Editing an antibody against a LuxR-family regulator

A tryptophan, the last residue of the target chain, lay in a binding site built from helices and loops and rich in charged side chains. The target was a bacterial regulatory protein of the LuxR family from Nocardiaceae, or possibly one domain of it, and the binder was an antibody Fv. All structures and binding outcomes here are predictions, with no experimental measurements behind them.

Target: MEFVQSTRMAPTCMAHVRGRRVNSRTPRLSAREIEVLLTWLRADSKQEVALELRVGVGTVNTHISRIRTKYINVGRPAPTKAALFARAIQDGHTTLDEW

Starting design: VH: EVQLQQSGPELVKPGASVKMSCKASGYTSTKYRMHWVKQKPGQGLEWIGYIRLDKDRTKYNEKFKGKATLTSDKSSSTAYMELSSLTSEDSAVYYCARYLPFGYWGQGTLVTVSA VL: DIVMTQSPATLSVTPGDRVSLSCRASQSVNLQLHWYRQKSHESPRLLIKYADSLVSGIPSRFSGSGSGSDFTLSINSVEPEDVGVYYCQNTLSPPITFGSGTKLEIK

A model of the two together, with the target as the first chain:
């Protein structure tokens, strides 16, 4: 057995060489989720995000949690801000030149 | 509520420089980008660049490098733009704007370059 | 640079008409396309962000659609106060670029 799944698990589980399960991969983020994600990546704290978007910090946390769950569900977990940043670049929600 | 208050209109001669300001109020965070936009009379919008007030870090539209210089005073939440070597092509309204996309705009500073 | 092309340049309509304004990007901007209205002698005002998210306080007659490189701003039933110039904006990558605008006029 490929240790990780039909051909292998996603990178979090060391899967995918060829004939692998489709690690597919770009979760469908809503426009609001993309806004929260990008605002979070620009900010140093979630309180700053909340002020900019005129919401409570709890709402910011909820959106970030939903985004992370969507990445888990496609086999591309993003448990840290740095991992979310990498995902945003990989998925074309932003570019390195923006940063 | 965020408000952006810009300095008043400027009438200046070709070859001179002008420095304008944009002061943010109603918001306590200093970790944000202030963008600047040019609009010539009867024309569209051109992005000049931004400054990050907390890190004094800038990014410029290549078209405005050497023309515009962005600075800030973090303690007063004020961003500045200086335009150098003015020509008639610099006659425009200049806006500051905050957030991305631009949710808040200053009222604009009219610069008129006249011989 | 990502060039934003708006059409038509001018649109003359009667109050109550449904209108659509087009914005095309020279390459994909994904969902990072935003719409502004500028009334005469005023600063631009953000109407729609991320292609289709209506900004709080903007009337529900405004809507946006599209993704990638083709985007539309729709006004369901034009009101006299909708007169102005409409701009689309790319924020995917620098430089930030705007379309040349669509002027909306009432006949």
């Amino acid at each position: 057995m490929e240790f990780v799944q039909s051909t292998r698990m996603a990178p979090t589980c060391m899967a995918h060489v060829r004939g692998r399960r489709v690690n597919s991969r770009t979760p469908r983020l809503s426009a609001r989720e993309i806004e929260v994600l990008l605002t979070w990546l620009r900010a140093d704290s979630k309180q700053e995000v909340a002020l900019e978007l005129r919401v409570g910090v709890g709402t910011v946390n909820t959106h970030i949690s939903r985004i992370r769950t969507k990445y888990i569900n496609v086999g591309r977990p993003a448990p840290t801000k740095a991992a979310l940043f990498a995902r945003a670049i990989q998925d074309g929600h932003t570019t390195l030149d923006e940063w | 509520e965020v408000q952006l208050q810009q300095s008043g209109p400027e009438l200046v001669k070709p070859g001179a420089s002008v420095k304008m300001s944009c002061k943010a109020s109603g918001y306590t965070s200093t970790k944000y980008r202030m963008h600047w936009v040019k609009q010539k009379p009867g024309q569209g919008l051109e992005w000049i660049g931004y400054i990050r007030l907390d890190k004094d870090r800038t990014k410029y539209n290549e078209k405005f490098k050497g023309k515009a210089t962005l600075t800030s005073d973090k303690s007063s939440s004020t961003a500045y733009m200086e335009l150098s070597s003015l020509t008639s092509e610099d006659s425009a309204v200049y806006y500051c704007a905050r957030y991305l996309p631009f949710g808040y705009w200053g009222q604009g500073t009219l610069v008129t370059v006249s011989a | 640079d990502i060039v934003m092309t708006q059409s038509p340049a001018t649109l003359s309509v009667t109050p109550g008409d449904r209108v659509s304004l087009s914005c095309r990007a020279s390459q994909s901007v994904n969902l990072q396309l935003h719409w502004y209205r500028q009334k005469s002698h005023e600063s631009p005002r953000l109407l729609i962000k991320y292609a289709d998210s209506l900004v709080s306080g903007i009337p529900s007659r405004f809507s946006g659609s599209g993704s990638g490189s083709d985007f539309t701003l729709s006004i369901n039933s034009v009101e006299p106060e909708d007169v102005g110039v409409y701009y689309c904006q790319n924020t995917l990558s620098p430089p930030i670029t705007f379309g040349s605008g669509t002027k909306l006029e009432i006949k």

The prefixes H: and L: mark the binder's heavy and light chains, and target residues have no prefix. Numbering is sequential along each chain and follows no antibody scheme.

The first step changed L:proline 94 to leucine in CDR-L3, where the proline had rested against Asp97 and Glu98. For predicted binding, the edit was beneficial, and it entered the running best. Leucine packed on Glu98 alone, and L:Ser93 eased away from Thr95. These contacts did not explain the gain, though removing proline's rigid ring may have let the loop settle better.

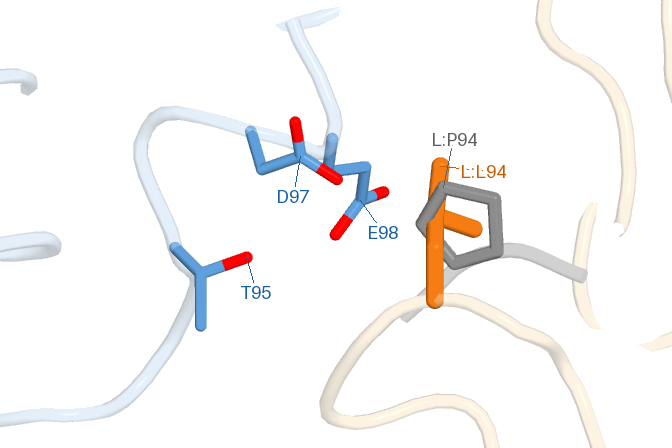
L:proline 94 to leucine, with the old side chain gray, the new one orange, and target residues Thr95, Asp97 and Glu98 blue. Each close-up shows one of several predicted models, with close polar atoms joined by dashes; the description keeps to bonds found in a majority of the models.

Next came L:lysine 49 to tyrosine. This framework lysine had packed against Glu35 and formed a salt bridge with it, close to the like-charged Arg32. Relative to the running best, predicted affinity fell sharply, and lysine stayed. The variant could not be placed reliably on the target, so its contacts were unknown. Loss of the charge pair was a plausible cause.

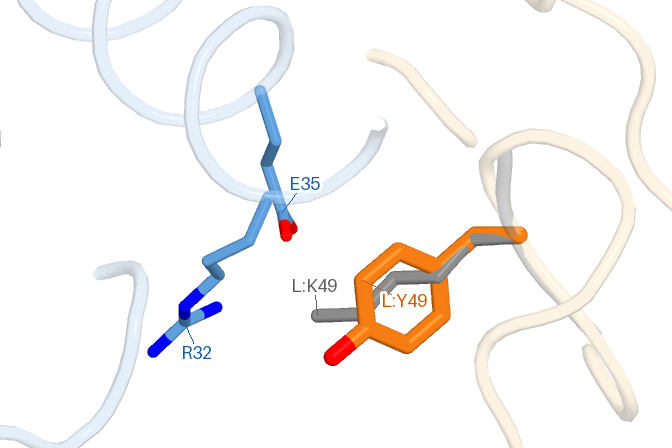
L:lysine 49 to tyrosine, laid onto the earlier design's pose beside Arg32 and Glu35.

The following step took L:serine 93 to glycine, at a CDR-L3 position that only grazed Thr95. The modelled hold on the target became tighter, and the edit was kept. Glycine made only faint contact with Thr95 and Glu98, so the benefit probably came from backbone freedom more than from packing.

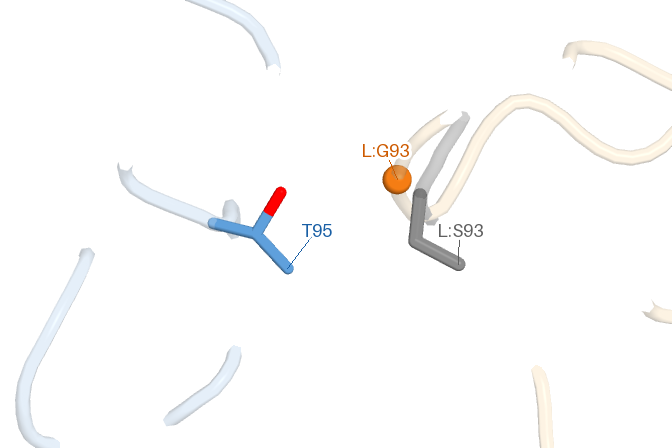
L:serine 93 to glycine, near Thr95.

Back at the neighboring position, a step changed L:leucine 94 to valine. The leucine had been lying against Glu98. In this binder, the edit left predicted binding about the same, and leucine was retained. Valine touched both Asp97 and Glu98, while H:Arg33 lost its hydrogen bond to the Glu98 backbone. The gain and the loss may have offset each other.

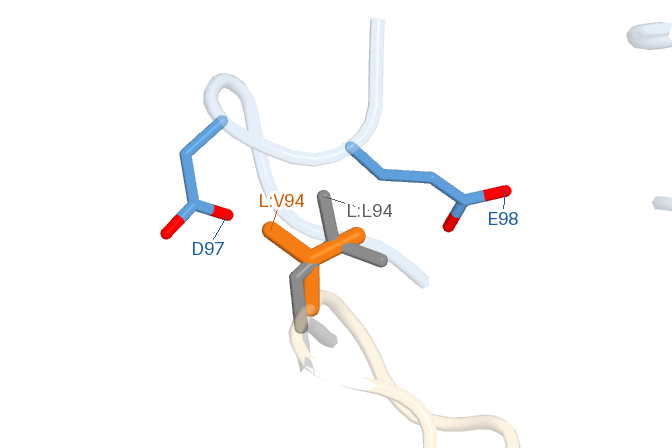
L:leucine 94 to valine, with Asp97 and Glu98.

One step combined H:leucine 100 to proline with L:leucine 92 to tyrosine. In CDR-H3, H:Leu100 had packed on Arg42 and hydrogen-bonded to it through its own backbone. In CDR-L3, L:Leu92 had brushed Gly92, His93 and Thr94. For computed binding, the pair was very harmful and was dropped.

The pose shifted, leaving proline scarcely touching Arg42 and tyrosine against Gly92. H:Arg33 lost its salt bridge with Glu98, although H:Arg98 gained one with Glu52, H:Tyr99 met Arg42, and L:Tyr50 met Ala31. The new contacts apparently could not make up for the disturbance, which either edit might have caused.

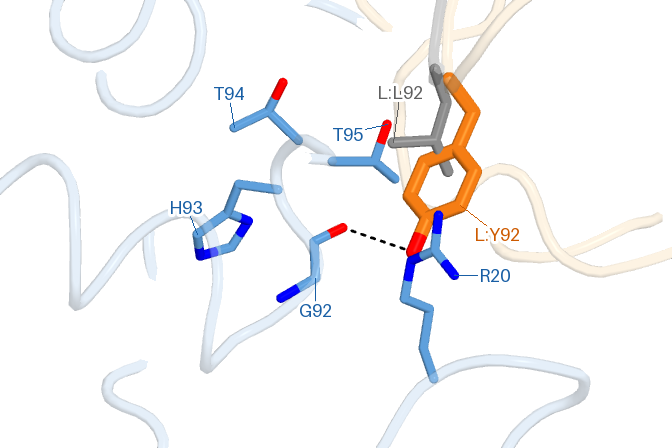
L:leucine 92 to tyrosine, with Arg20, Gly92, His93, Thr94 and Thr95.

Another step changed L:tyrosine 50 to serine in CDR-L2. The ring had lain across Ile34, Glu35 and Leu38 on a target helix. Expected affinity was far lower than that of the running best, which kept its tyrosine. No dependable pose emerged for the variant. Serine was probably too small and polar to cover this partly hydrophobic surface.

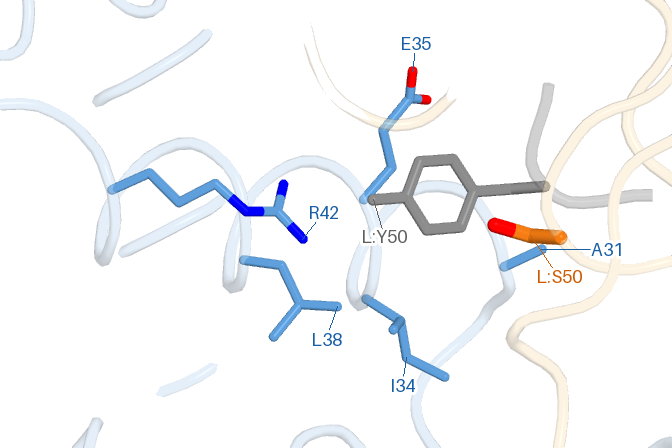
L:tyrosine 50 to serine, with Ala31, Ile34, Glu35, Leu38 and Arg42.

The framework was edited again with L:lysine 49 to glutamine, replacing the salt-bridge partner of Glu35. The predicted hold became much looser, and the edit was discarded. Glutamine hydrogen-bonded to Glu35, while L:Tyr50 gained packing on Ala31 and L:Leu92 on Thr94. Both neutral replacements had now fared badly, suggesting that the positive charge mattered despite nearby Arg32.

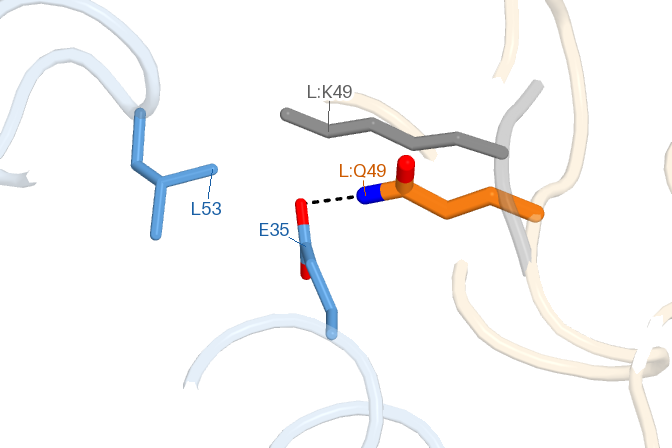
L:lysine 49 to glutamine, with the target's Glu35 and Leu53.

Within CDR-L3, a step paired L:leucine 92 to isoleucine with L:leucine 94 to glutamine. The former leucine had skimmed Gly92, His93 and Thr94, and the latter had packed on Glu98. Together the edits greatly reduced modelled binding, and neither was kept. Isoleucine packed on His93 and glutamine on Glu98, but H:Arg33 and H:Arg57 lost their hydrogen bonds to the backbones of Glu98 and Trp99, respectively. H:Lys31 gained contact with Glu48. A poorer fit around the target's tail may have been responsible, though neither edit was tested alone.

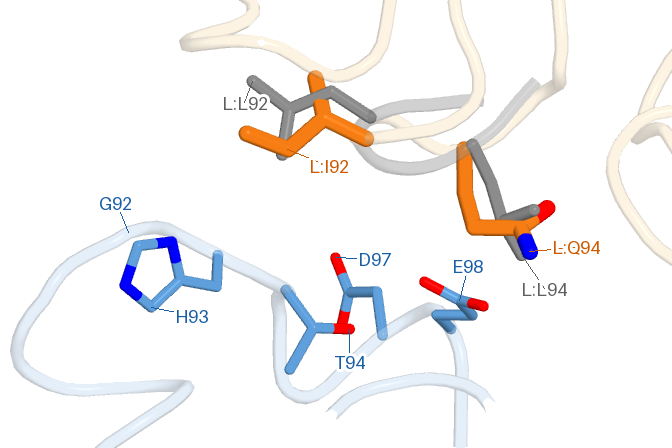
L:leucine 92 to isoleucine and L:leucine 94 to glutamine, with Gly92, His93, Thr94, Asp97 and Glu98.

In CDR-L1, L:leucine 31 to serine replaced a side chain that sat against Ala31 and Ile34. For predicted binding, this was essentially inconsequential, and the running best stood. Serine hardly reached Ala31, and L:Tyr50 lost its packing on Ile34. These particular hydrophobic contacts therefore seemed dispensable.

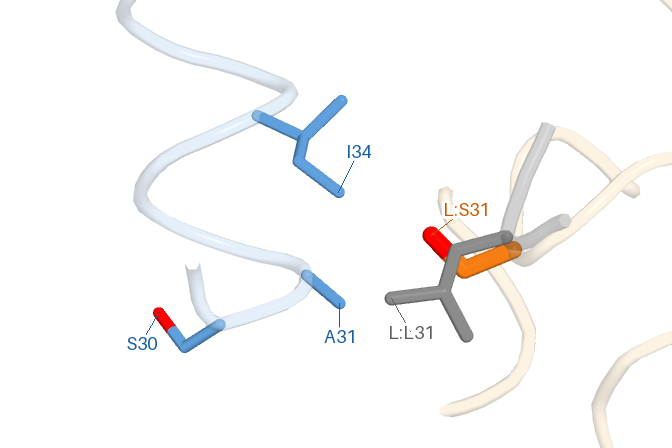
L:leucine 31 to serine, with Ser30, Ala31 and Ile34.

Then came L:leucine 92 to methionine, at the position lightly touching Gly92, His93 and Thr94. Relative to the running best, computed affinity was lowered, so leucine remained. Methionine grazed only Gly92 and His93, and H:Arg57 lost its hydrogen bond to the Trp99 backbone. Every variant that replaced L:Leu92 had fared worse, hinting that its shape supported the interface indirectly.

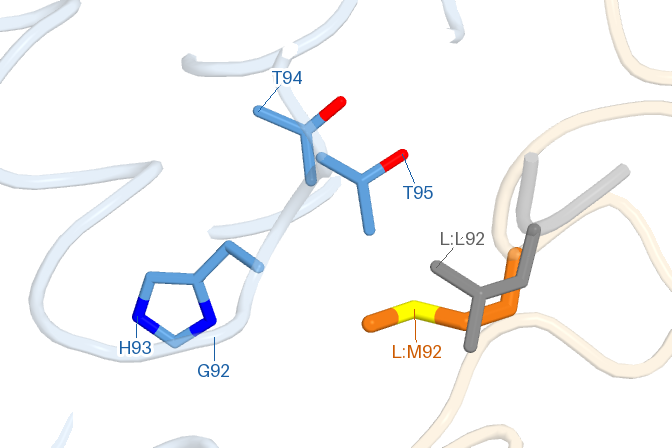
L:leucine 92 to methionine, with Gly92, His93, Thr94 and Thr95.

The next step joined H:serine 29 to alanine, in CDR-H1, with L:glycine 93 to arginine. The serine had been in faint contact with Glu48, and the glycine with Thr95 and Glu98. The expected hold was looser, and the pair was set aside. Alanine made no lasting contact, and arginine packed on Thr95. H:Lys31 lost its salt bridge with Asp44, and H:Arg33 its hydrogen bond to the Glu98 backbone. Those polar losses may explain the result, but they could not be assigned to one edit.

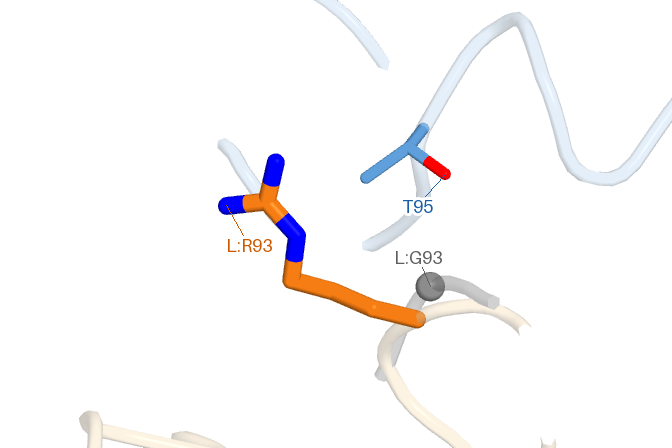
L:glycine 93 to arginine, beside Thr95.

A single edit, H:serine 29 to asparagine, revisited the residue that just reached Glu48. It did not appreciably alter predicted binding, and serine stayed. Asparagine packed against Glu48, so closer contact there appeared to be worth little.

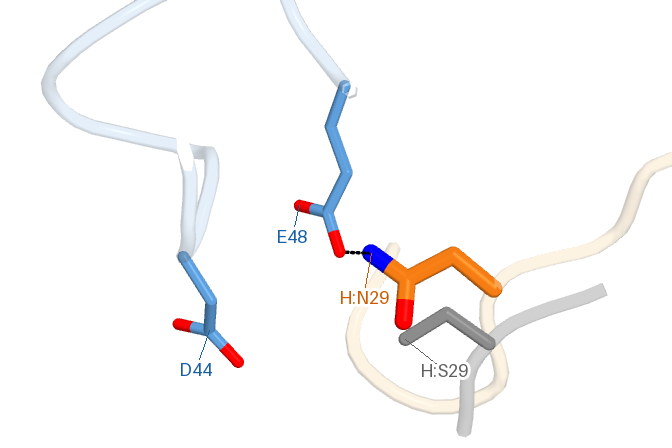
H:serine 29 to asparagine, with Asp44 and Glu48.

A further step made H:arginine 52 to lysine in CDR-H2 and L:serine 53 to leucine in CDR-L2. Neither old residue had touched the target consistently. For modelled binding, the pair was beneficial, and both edits joined the running best. Lysine still made no steady contact, whereas leucine settled against Ala31, Arg32 and Glu35. Leucine plausibly helped by covering the alanine and the nonpolar stems of the charged residues, although this step could not separate the edits.

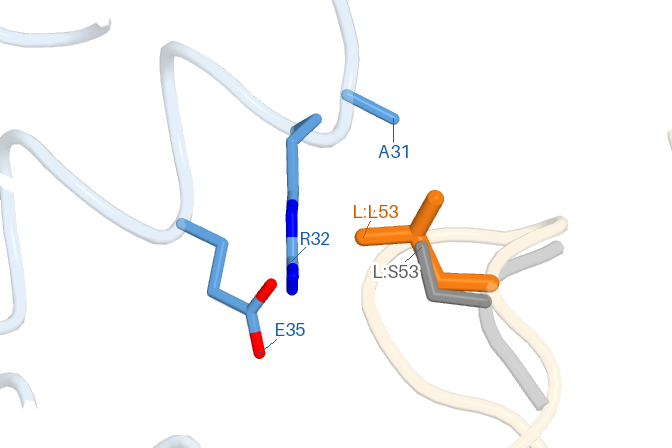
L:serine 53 to leucine, with Ala31, Arg32 and Glu35.

That position then changed alone, L:leucine 53 to threonine, replacing the side chain on Ala31, Arg32 and Glu35. Predicted affinity dropped below that of the running best, and leucine was kept. Threonine, like serine before it, found no stable contact. Since H:Lys52 was still present, this supported a contribution from the leucine itself.

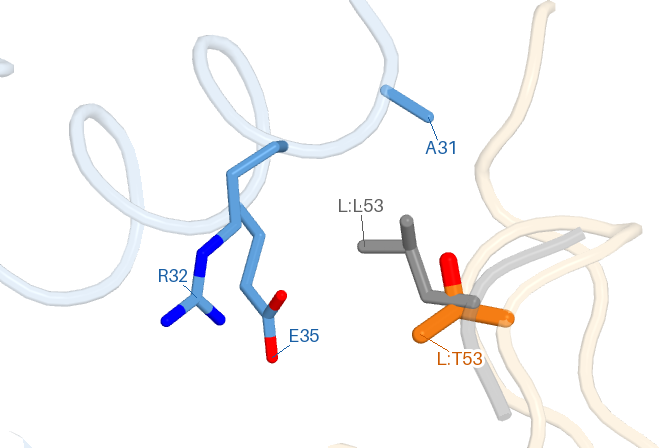
L:leucine 53 to threonine, with Ala31, Arg32 and Glu35.

At the same helical patch, a step changed L:leucine 53 to isoleucine. The computed hold was neither clearly tighter nor looser, leaving the running best in place. Isoleucine preserved the leucine's packing on Ala31, Arg32 and Glu35, and H:Arg33 gained packing on Glu98. Isoleucine and threonine both branch near the backbone, so size and hydrophobicity likely mattered more than branching.

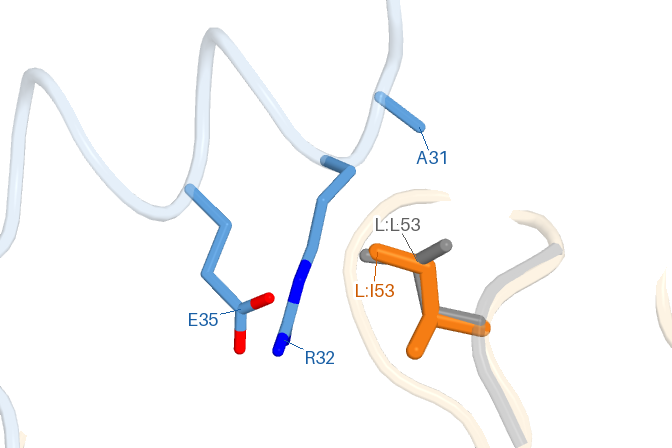
L:leucine 53 to isoleucine, with Ala31, Arg32 and Glu35.

The best design overall carried L:proline 94 to leucine, L:serine 93 to glycine, H:arginine 52 to lysine and L:serine 53 to leucine. It was predicted to bind far better than the start, and its interface was modelled with confidence.

Final design: VH: EVQLQQSGPELVKPGASVKMSCKASGYTSTKYRMHWVKQKPGQGLEWIGYIKLDKDRTKYNEKFKGKATLTSDKSSSTAYMELSSLTSEDSAVYYCARYLPFGYWGQGTLVTVSA VL: DIVMTQSPATLSVTPGDRVSLSCRASQSVNLQLHWYRQKSHESPRLLIKYADLLVSGIPSRFSGSGSGSDFTLSINSVEPEDVGVYYCQNTLGLPITFGSGTKLEIK

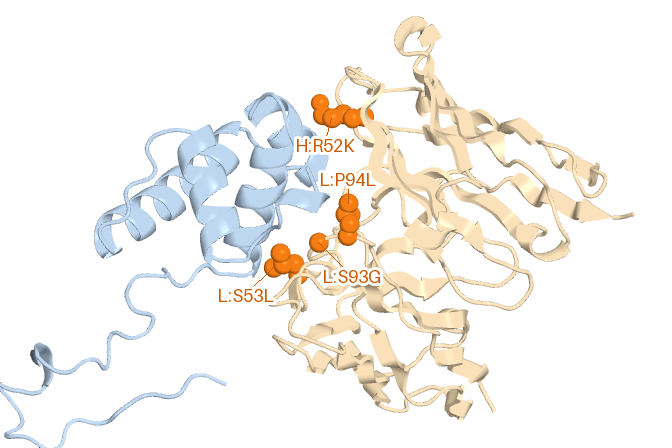
The final complex, with the target pale blue, the binder pale orange, and side chains that differ from the start as orange spheres.

Against this target, the predictions favored covering the helix around Glu35 with a positive charge at L:49, an aromatic ring at L:50, and leucine or isoleucine at L:53. Near the target's tail, they favored leucine at L:92, glycine at L:93, and leucine or valine at L:94. The final model also paired H:Lys31 with Asp44 and H:Leu100 with Arg42, and had L:Asn30, L:Gln32, H:Tyr50 and H:Lys59 hydrogen-bonding to the tail's backbone, though none of these was edited alone. L:31 tolerated serine, and H:29 tolerated asparagine. The predictions argued against neutralizing L:49, putting small polar residues at L:50 or L:53, and replacing L:Leu92, even when new contacts appeared elsewhere.